# Minibinder replacements against YtxJ

The target was the bacillithiol system redox-active protein YtxJ from Crocinitomicaceae.

Target sequence: MGFFSRSAAEVFPWEALTSEAQLQDVLNNDEEVVFIFKHSTRCNISSMAKSRFEREWKTPDFPFRLLYLDLLNYRSVSGKIEELTGVQHESPQLIVVKNGTVKYHKSHNAISAQESIEAVIN

Starting minibinder sequence: QSEAIREFERIAAELDRRIERGELSEEEGIRELVRIARRFTLEELREILRYADIGLNAQYVLYRFIKENQ

A model of the two together, with the target as the first chain:
């Protein structure tokens, strides 16, 4: 239970994505890589994918934002993501954007934190 | 695996023990970890950040340190 050690109670630095205006602001920011995790809170597969992402995540050495979208409560935001990125909606889904370009998208059990970071670097 | 990774992990674990015993506050632990980070090259710190078994508090210290020093 150490302050610097990894623990099960560790708070993960998700920012809630709750509006289309917020989405537009984040995607217009060319200084940060944006990780958007779309999650359905009523789905065990979605919850397991989110937990696995959290366990696998290592903080990269480039600037980033980690955004969490609650698909049950913010369907319009999900539609806007598809409109702006061209990535067909799936659930759960991780989409990573750098400088207006989608660098990675995967869904369900294919979501990998390590692969998403590597896709930005290459 | 690398010596830098193992050394950093040992240091972080020792700081945790001192915090748990009340010898350091969390804030003092952060300041000490920043001081220790200066002893590593940026290349070593990037390796530590990517591969070391450390929690988010330590990761944020390293992330900020690397960003401010490159």
């Amino acid at each position: 239970m150490g302050f610097f050690s990894r623990s099960a109670a560790e708070v993960f630095p998700w920012e809630a994505l709750t509006s289309e205006a917020q989405l537009q602001d984040v995607l217009n920011n060319d200084e940060e890589v944006v990780f958007i995790f779309k999650h359905s809170t009523r789905c065990n597969i979605s919850s397991m994918a989110k937990s696995r992402f959290e366990r696998e995540w290592k903080t990269p050495d480039f600037p980033f934002r980690l955004l969490y979208l609650d698909l049950l409560n913010y369907r319009s935001v999900s539609g806007k993501i598809e409109e702006l990125t061209g990535v067909q909606h799936e659930s759960p889904q991780l989409i990573v954007v750098k400088n207006g370009t989608v660098k990675y998208h995967k869904s369900h059990n294919a979501i990998s934190a390590q692969e998403s970071i590597e896709a930005v670097i290459n | 695996q690398s010596e830098a990774i193992r050394e950093f992990e040992r240091i972080a674990a020792e700081l945790d023990r001192r915090i748990e015993r009340g010898e350091l506050s969390e804030e003092e632990g952060i300041r000490e970890l920043v001081r220790i980070a200066r002893r590593f090259t940026l290349e070593e710190l990037r390796e530590i950040l990517r591969y070391a078994d450390i929690g988010l508090n330590a990761q944020y210290v390293l992330y900020r340190f690397i960003k401010e020093n490159q």

All structures and effects described here were computed, with each outcome drawn from a comparison of predicted complexes rather than from measurement.

## L49H

The first mutant replaced L49, in the binder's third helix, with histidine. The starting design, which served as the baseline, could not be placed reliably on the target, so the leucine had no known partners. L49H was predicted to leave the binder holding the target about as tightly as before. The mutant's placement was just as uncertain, and the baseline stayed.

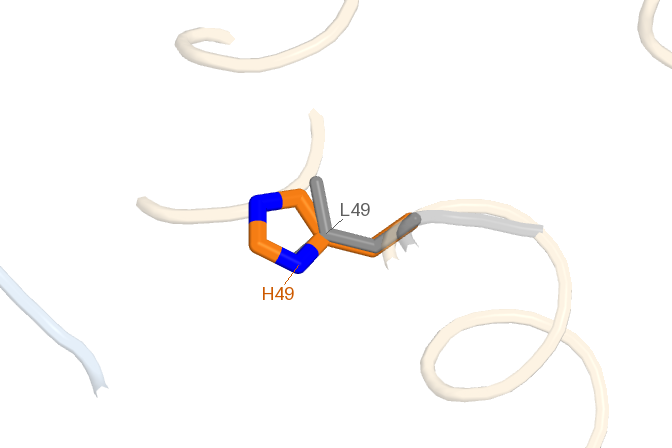
L49H, with the old binder overlaid on the new pose and no target residue near enough to draw; close-ups show the old side chain in gray, the new one in orange and target residues in blue. Throughout, dashed lines are the polar contacts of just the one model drawn; only those that persist from model to model count as bonds in the text.

## R46N

Binder R46, also in helix 3 and without assignable contacts, became the shorter, neutral asparagine. Binding dropped, per the model. Neither design had a dependable docked position, so contacts could not explain the drop. The arginine stayed.

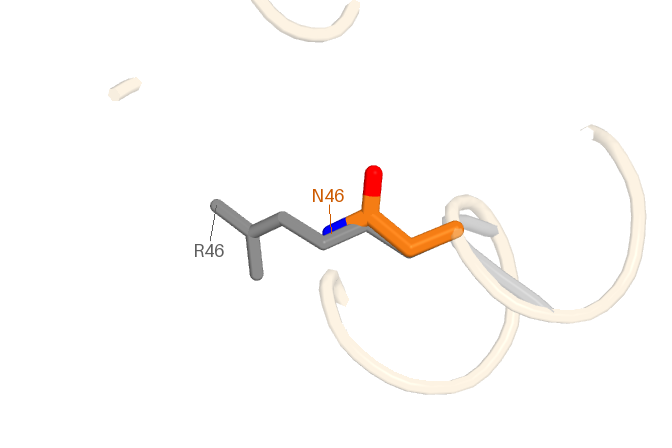
R46N, with the old binder overlaid on the new pose and no target residue in range.

## A58E

This replacement put a charged glutamate at A58 in binder helix 4, where no partners could yet be identified. Predicted binding deteriorated. The complex remained too uncertain to show why, and the alanine was kept.

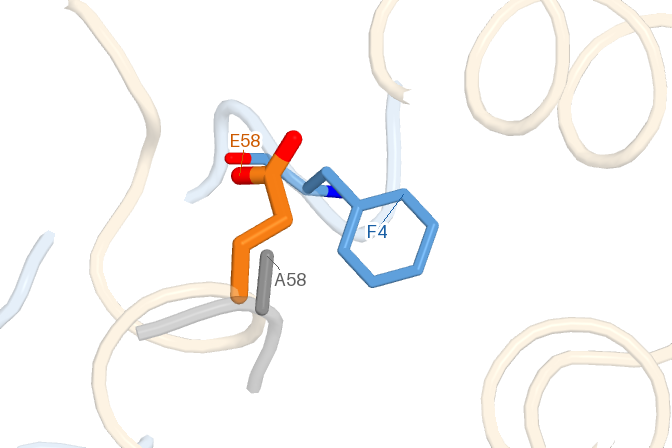
A58E, shown with target F4.

## R46Q

Binder R46, still without known partners, was next changed to glutamine. Carrying R46Q, the binder was expected to attach about as firmly as the baseline. No reliable pose emerged, and the replacement was not adopted. Since glutamine also removes the positive charge, charge loss alone seemed unlikely to explain the asparagine result.

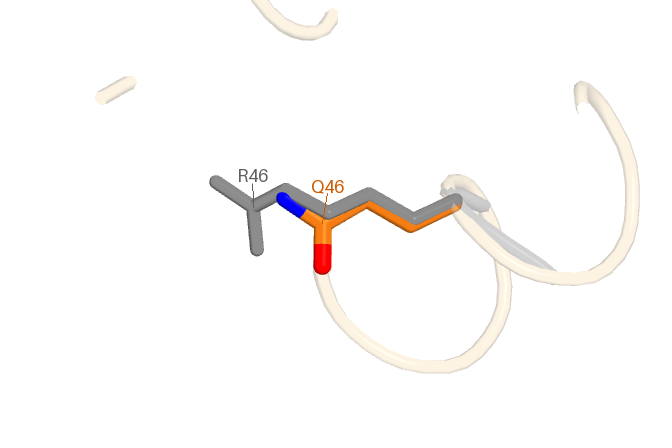
R46Q, with the old binder overlaid on the new pose and no target residue close by.

## A12I

In binder helix 1, A12, whose contacts were likewise unknown, became the larger, branched isoleucine. This mutant's predicted binding roughly paralleled the baseline's. The added hydrophobic bulk did not settle the binder's position, and the starting design remained the baseline.

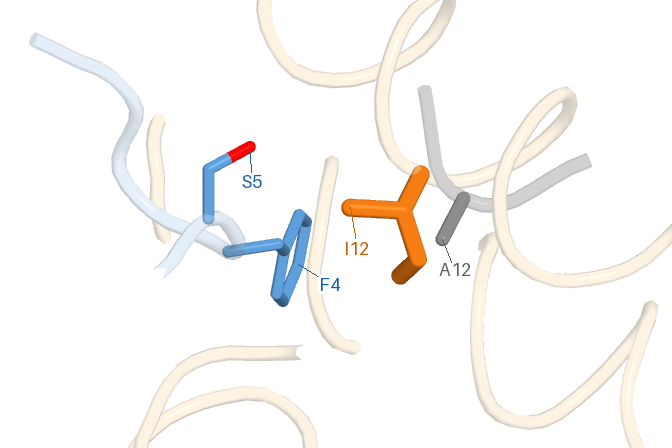
A12I, shown with target F4 and S5.

## L33K, R50M and A58Q

This mutant combined L33K in binder helix 2, R50M in helix 3 and A58Q in helix 4. None of the old residues had established contacts. Together, the replacements were predicted to leave the binder holding the target less tightly. The pose was still unresolved and no single change could be blamed. All were discarded.

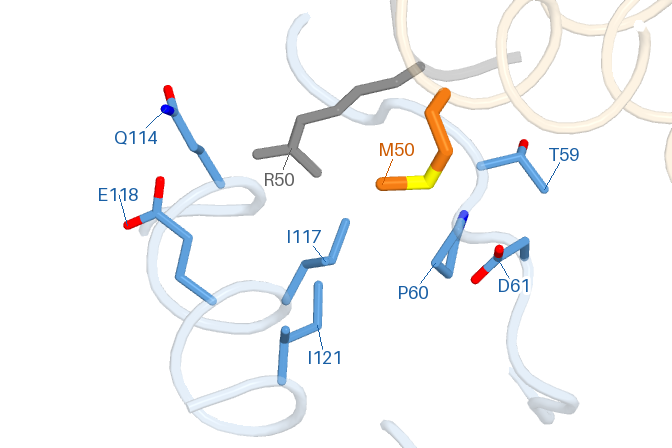
R50M, shown with target residues including T59, P60, D61 and E118.

## L56E

Binder L56, at the start of helix 4 and with no identifiable partners, was changed to glutamate. Binding held about steady, per the model, and the baseline stayed. With neither design docked convincingly, this said little about what the position would need in a formed interface.

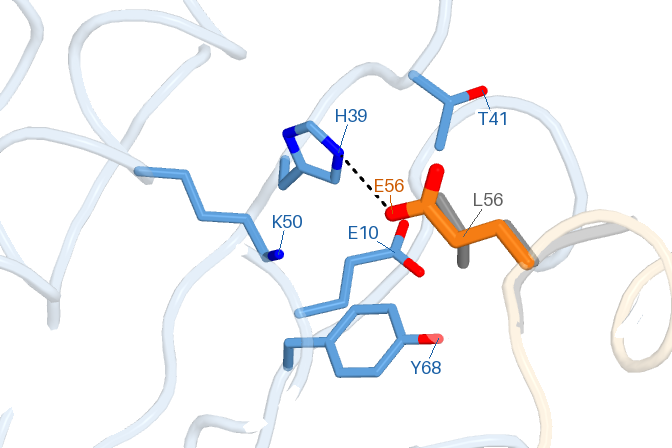
L56E, with the old binder overlaid on the new pose, shown with target E10, H39, T41, K50 and Y68.

## K67R

K67, near the end of binder helix 4 and also without known contacts, became arginine. Predicted binding improved greatly. The complex now had a credible pose, with binder R67 resting against target P63. Arginine keeps lysine's charge but ends in a broad, flat group, which may have suited the proline ring better, although that contact alone hardly explained so large a gain. K67R became the baseline.

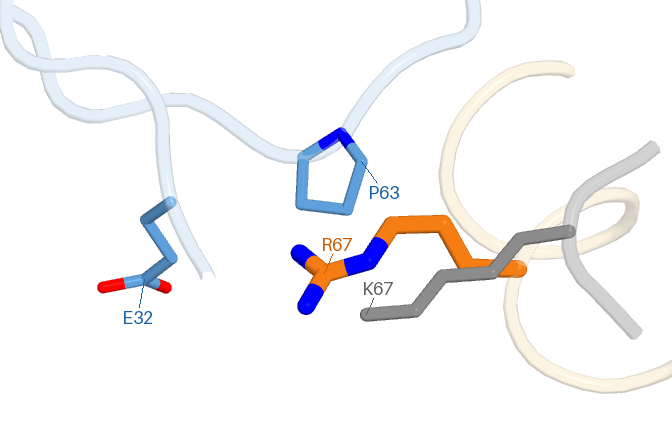
K67R, shown with target E32 and P63.

## D16M, Y51K and A58S

These replacements fell in binder helices 1, 3 and 4, respectively. In the new baseline, D16 lay against target G2, F3 and F4 and hydrogen-bonded to the backbone of F3 and F4. Binder Y51 only grazed target K58, and binder A58 sat against target F4.

Carrying D16M, Y51K and A58S, the binder was expected to attach far less firmly. It no longer docked reliably. Methionine cannot reproduce aspartate's backbone hydrogen bonds, lysine could have repelled target K58, and serine brought polarity to a hydrophobic contact. Any of these may have contributed, and none was kept.

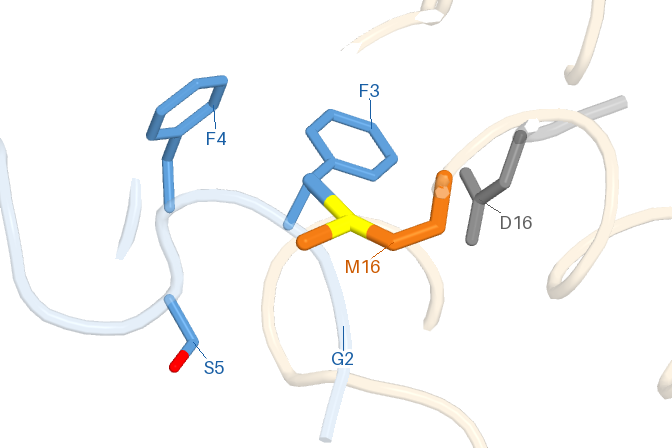
D16M, shown with target G2, F3, F4 and S5.

## E26R

E26 in binder helix 2 leaned on target F3, and replacing it with arginine reversed its charge. The mutant's predicted binding fell far short of the baseline's, and its placement became uncertain. The longer side chain may have fitted poorly beside the phenylalanine or disturbed the binder's own charge pattern, but the contacts did not establish a cause. E26 stayed.

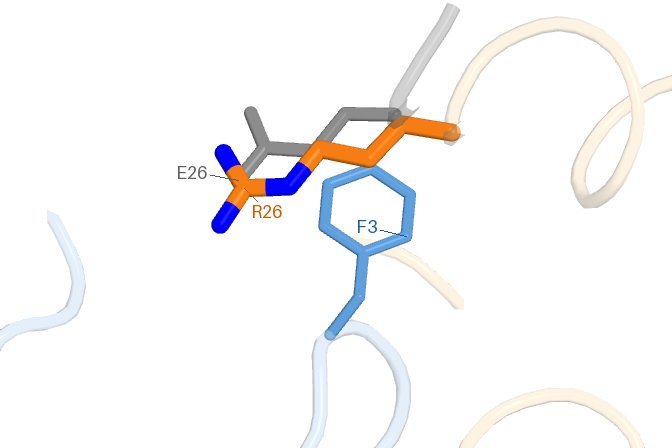
E26R, shown with target F3.

## A13G

A13 in binder helix 1, which had no consistent contact with the target, became glycine. A13G was predicted to leave binding about as tight as before. The glycine also stayed out of the interface, which probably explained the tolerance. A salt bridge between binder D53 and target R6 disappeared at no evident cost. The baseline was unchanged.

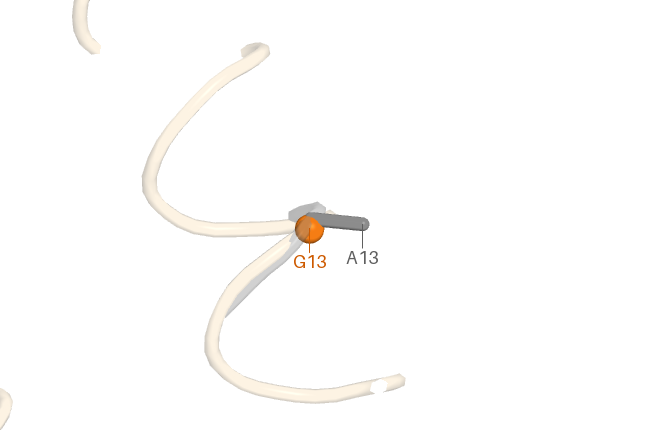
A13G, with no target residue near enough to draw.

## R50Q

R50 in binder helix 3, which only brushed target K58, was changed to glutamine. Binding dropped sharply, per the model, and the binder lost its defined position. So faint a contact did not account for a loss of this size. The arginine was retained.

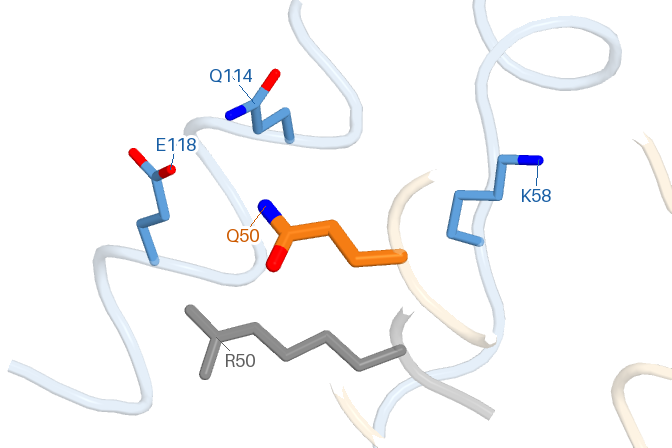
R50Q, shown with target K58, Q114 and E118.

## L45V, Y51D and Y60F

In binder helix 3, L45 had no lasting target contact and Y51 grazed target K58. In helix 4, Y60 nestled against target P13, T59 and F64. With L45V, Y51D and Y60F together, predicted binding improved.

Neither V45 nor D51 engaged the target consistently, while binder F60 kept the tyrosine's partners. Binder R67 also gained a hydrogen bond to the backbone of target F62. Removing the tyrosine hydroxyl may have suited that largely nonpolar patch, but no replacement was tested alone, so the credit belonged to the set. All three entered the baseline.

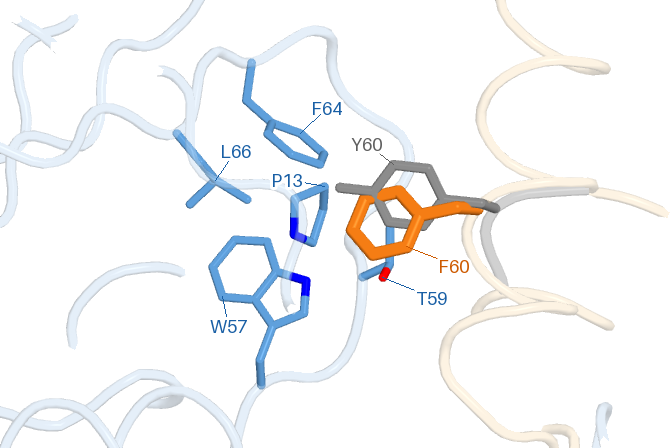
Y60F, shown with target P13, W57, T59, F64 and L66.

## A12I on the updated baseline

The helix 1 replacement A12I was tried again, now in a design where the alanine made glancing contact with target F4. Carrying it, the binder was expected to attach far more firmly.

Binder I12 pressed against target F4, binder I19 joined it there, and binder D16 gained a hydrogen bond to target S5. The shift had costs: binder D16 stopped lying against target F3, binder A52 and L56 lost backbone hydrogen bonds to target K58 and E10, respectively, and binder E26 moved near the like-charged target E10. Better enclosure of the F4 ring probably outweighed these. The same replacement had been neutral in the starting design, suggesting that it paid off only once the binder was seated. This mutant became the baseline.

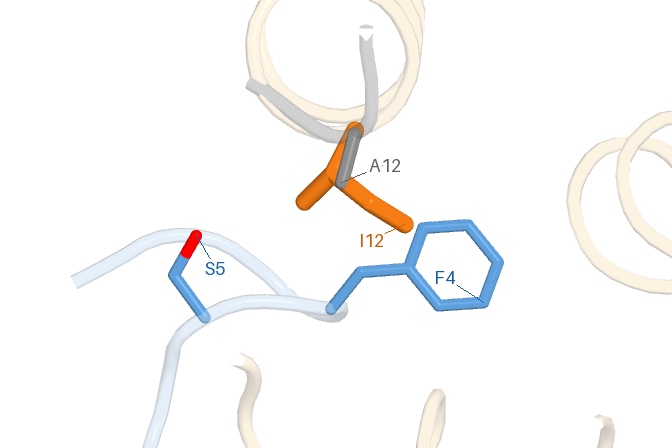
A12I on the updated baseline, shown with target F4 and S5.

## D16E

Binder D16 in helix 1 touched target G2 and F4 and hydrogen-bonded to the backbone of F3, F4 and S5, as well as to the S5 side chain. Glutamate kept its charge and added one methylene. The mutant's predicted binding fell far below the baseline's.

Binder E16 bonded to the backbone of target G2, F3 and F4, but lost S5 and the close fit against F4. Elsewhere, binder L56 lost its backbone pairing with target R6, and the backbone hydrogen bond to target K58 passed from binder L49 to A52. The extra length probably pushed the target's N-terminal segment out of register. D16 stayed.

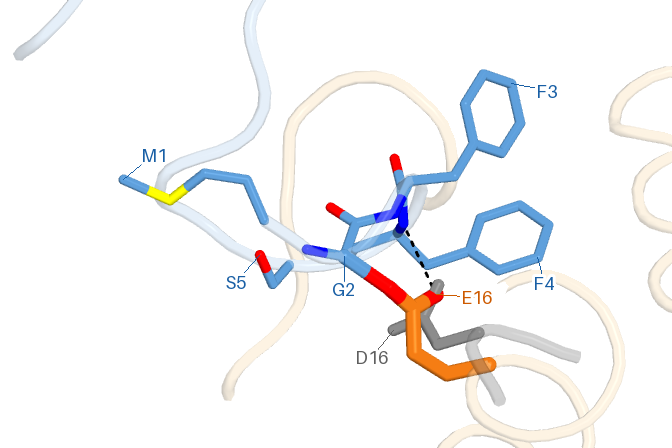
D16E, shown with target M1, G2, F3, F4 and S5.

## L56M

Binder L56, at the start of helix 4, formed a backbone-to-backbone hydrogen bond with target R6 and fitted against target S7, A8, A9 and W57. L56M was predicted to leave the binder holding the target far less tightly. No trustworthy pose remained. Methionine is hydrophobic too, so leucine's compact, branched shape may have mattered in the formed interface, which the earlier, neutral L56E had not probed. The leucine was kept.

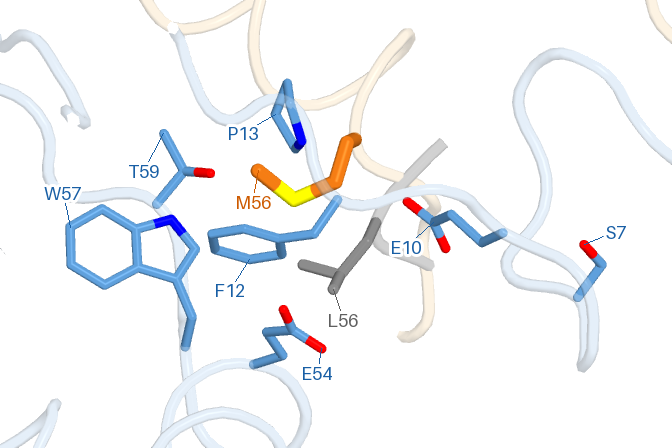
L56M, shown with target residues including S7, E10, F12 and W57.

## E26Q, L56F and R67K

In binder helix 2, E26 touched target F3 and lay near target E10. In helix 4, L56 engaged target R6 through A9 and W57, while R67 rested on target P63 and hydrogen-bonded to the backbone of D61 and F62. With E26Q, L56F and R67K, binding dropped steeply, per the model.

Binder Q26 still touched target F3, without the charge repulsion. Binder F56 shifted to target E10 through P13, neighboring N57 lost its hold on target A9 and E10, and binder K67 made no persistent contact. The rearrangement around the bulky ring and the loss of arginine's bonds were both plausible causes, but could not be separated. The baseline stood.

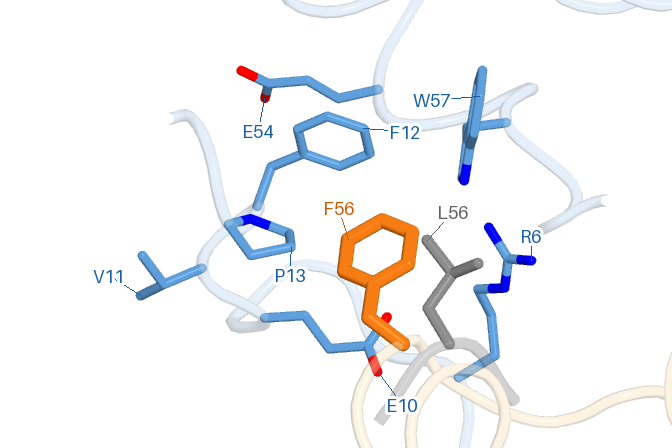
L56F, shown with target residues including E10, V11, F12, P13 and W57.

## A58W

Binder A58 in helix 4, which sat against target F4, became tryptophan. Predicted binding deteriorated greatly. W58 found no stable partner on the target. Target F4 lost its contacts with binder I12 and L15 and its backbone bond to binder D16, and instead met binder E26 and N57. The large ring had probably crowded F4 out of its pocket. Alanine stayed, consistent with the poorer predictions for every other mutant that altered this position.

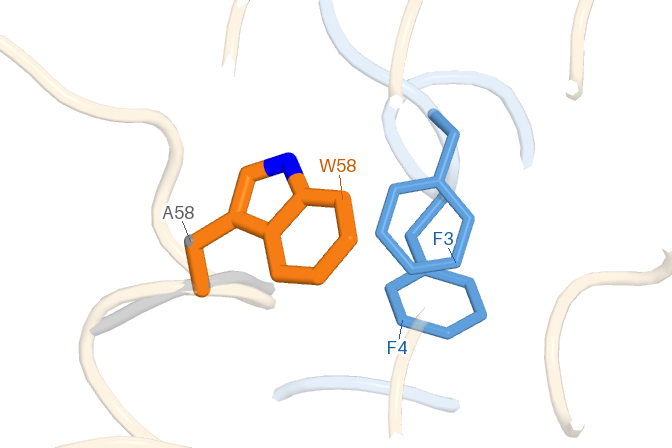
A58W, shown with target F3 and F4.

## Final design

The best design carried A12I, L45V, Y51D, Y60F and K67R. It had a confidently modelled interface and was predicted to bind far better than the start.

Final sequence: QSEAIREFERIIAELDRRIERGELSEEEGIRELVRIARRFTLEEVREILRDADIGLNAQFVLYRFIRENQ

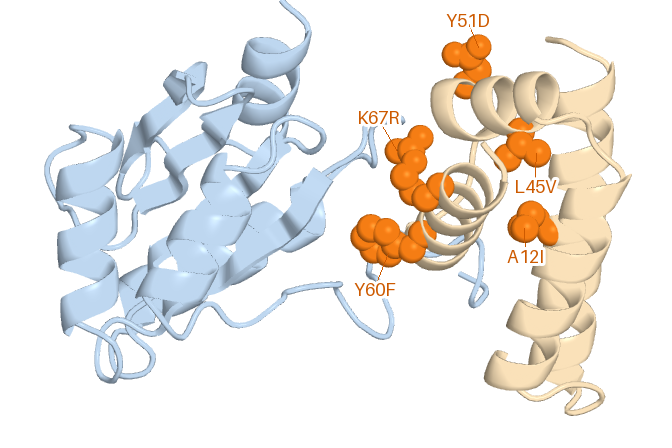
The final complex, with the target in pale blue, the binder in pale orange and side chains that differ from the start as orange spheres.

## What the predictions favored against YtxJ

The predictions favored a binder that cradled the target's N-terminal loop. Target F3 and F4 were enclosed by the binder's hydrophobic I12, L15, I19, I30, L33 and A58, with isoleucine preferred over alanine at 12 and a small side chain at 58. Binder D16 needed aspartate's short reach to bond with the target backbone from F3 to S5. Binder G55 and L56 paired with the backbone of target F4 and R6, while the branched leucine fitted against target S7 through A9 and W57. Binder N57 added hydrogen bonds to the backbone of target F3 and E10.

A second patch covered target W57 through F64. Binder F60 and Y63 supplied aromatic surfaces, Q59 hydrogen-bonded to target T59, and R46 formed a salt bridge with target D61, though these preferences were not isolated in the docked complex. Arginine was strongly favored over lysine at binder position 67, where it reached the backbone of target D61 and F62 and lay against P63.

The predictions argued against lengthening binder D16, putting bulk or negative charge at 58, exchanging L56 for methionine, reversing the charge of E26, or replacing R50 with glutamine despite its faint contact.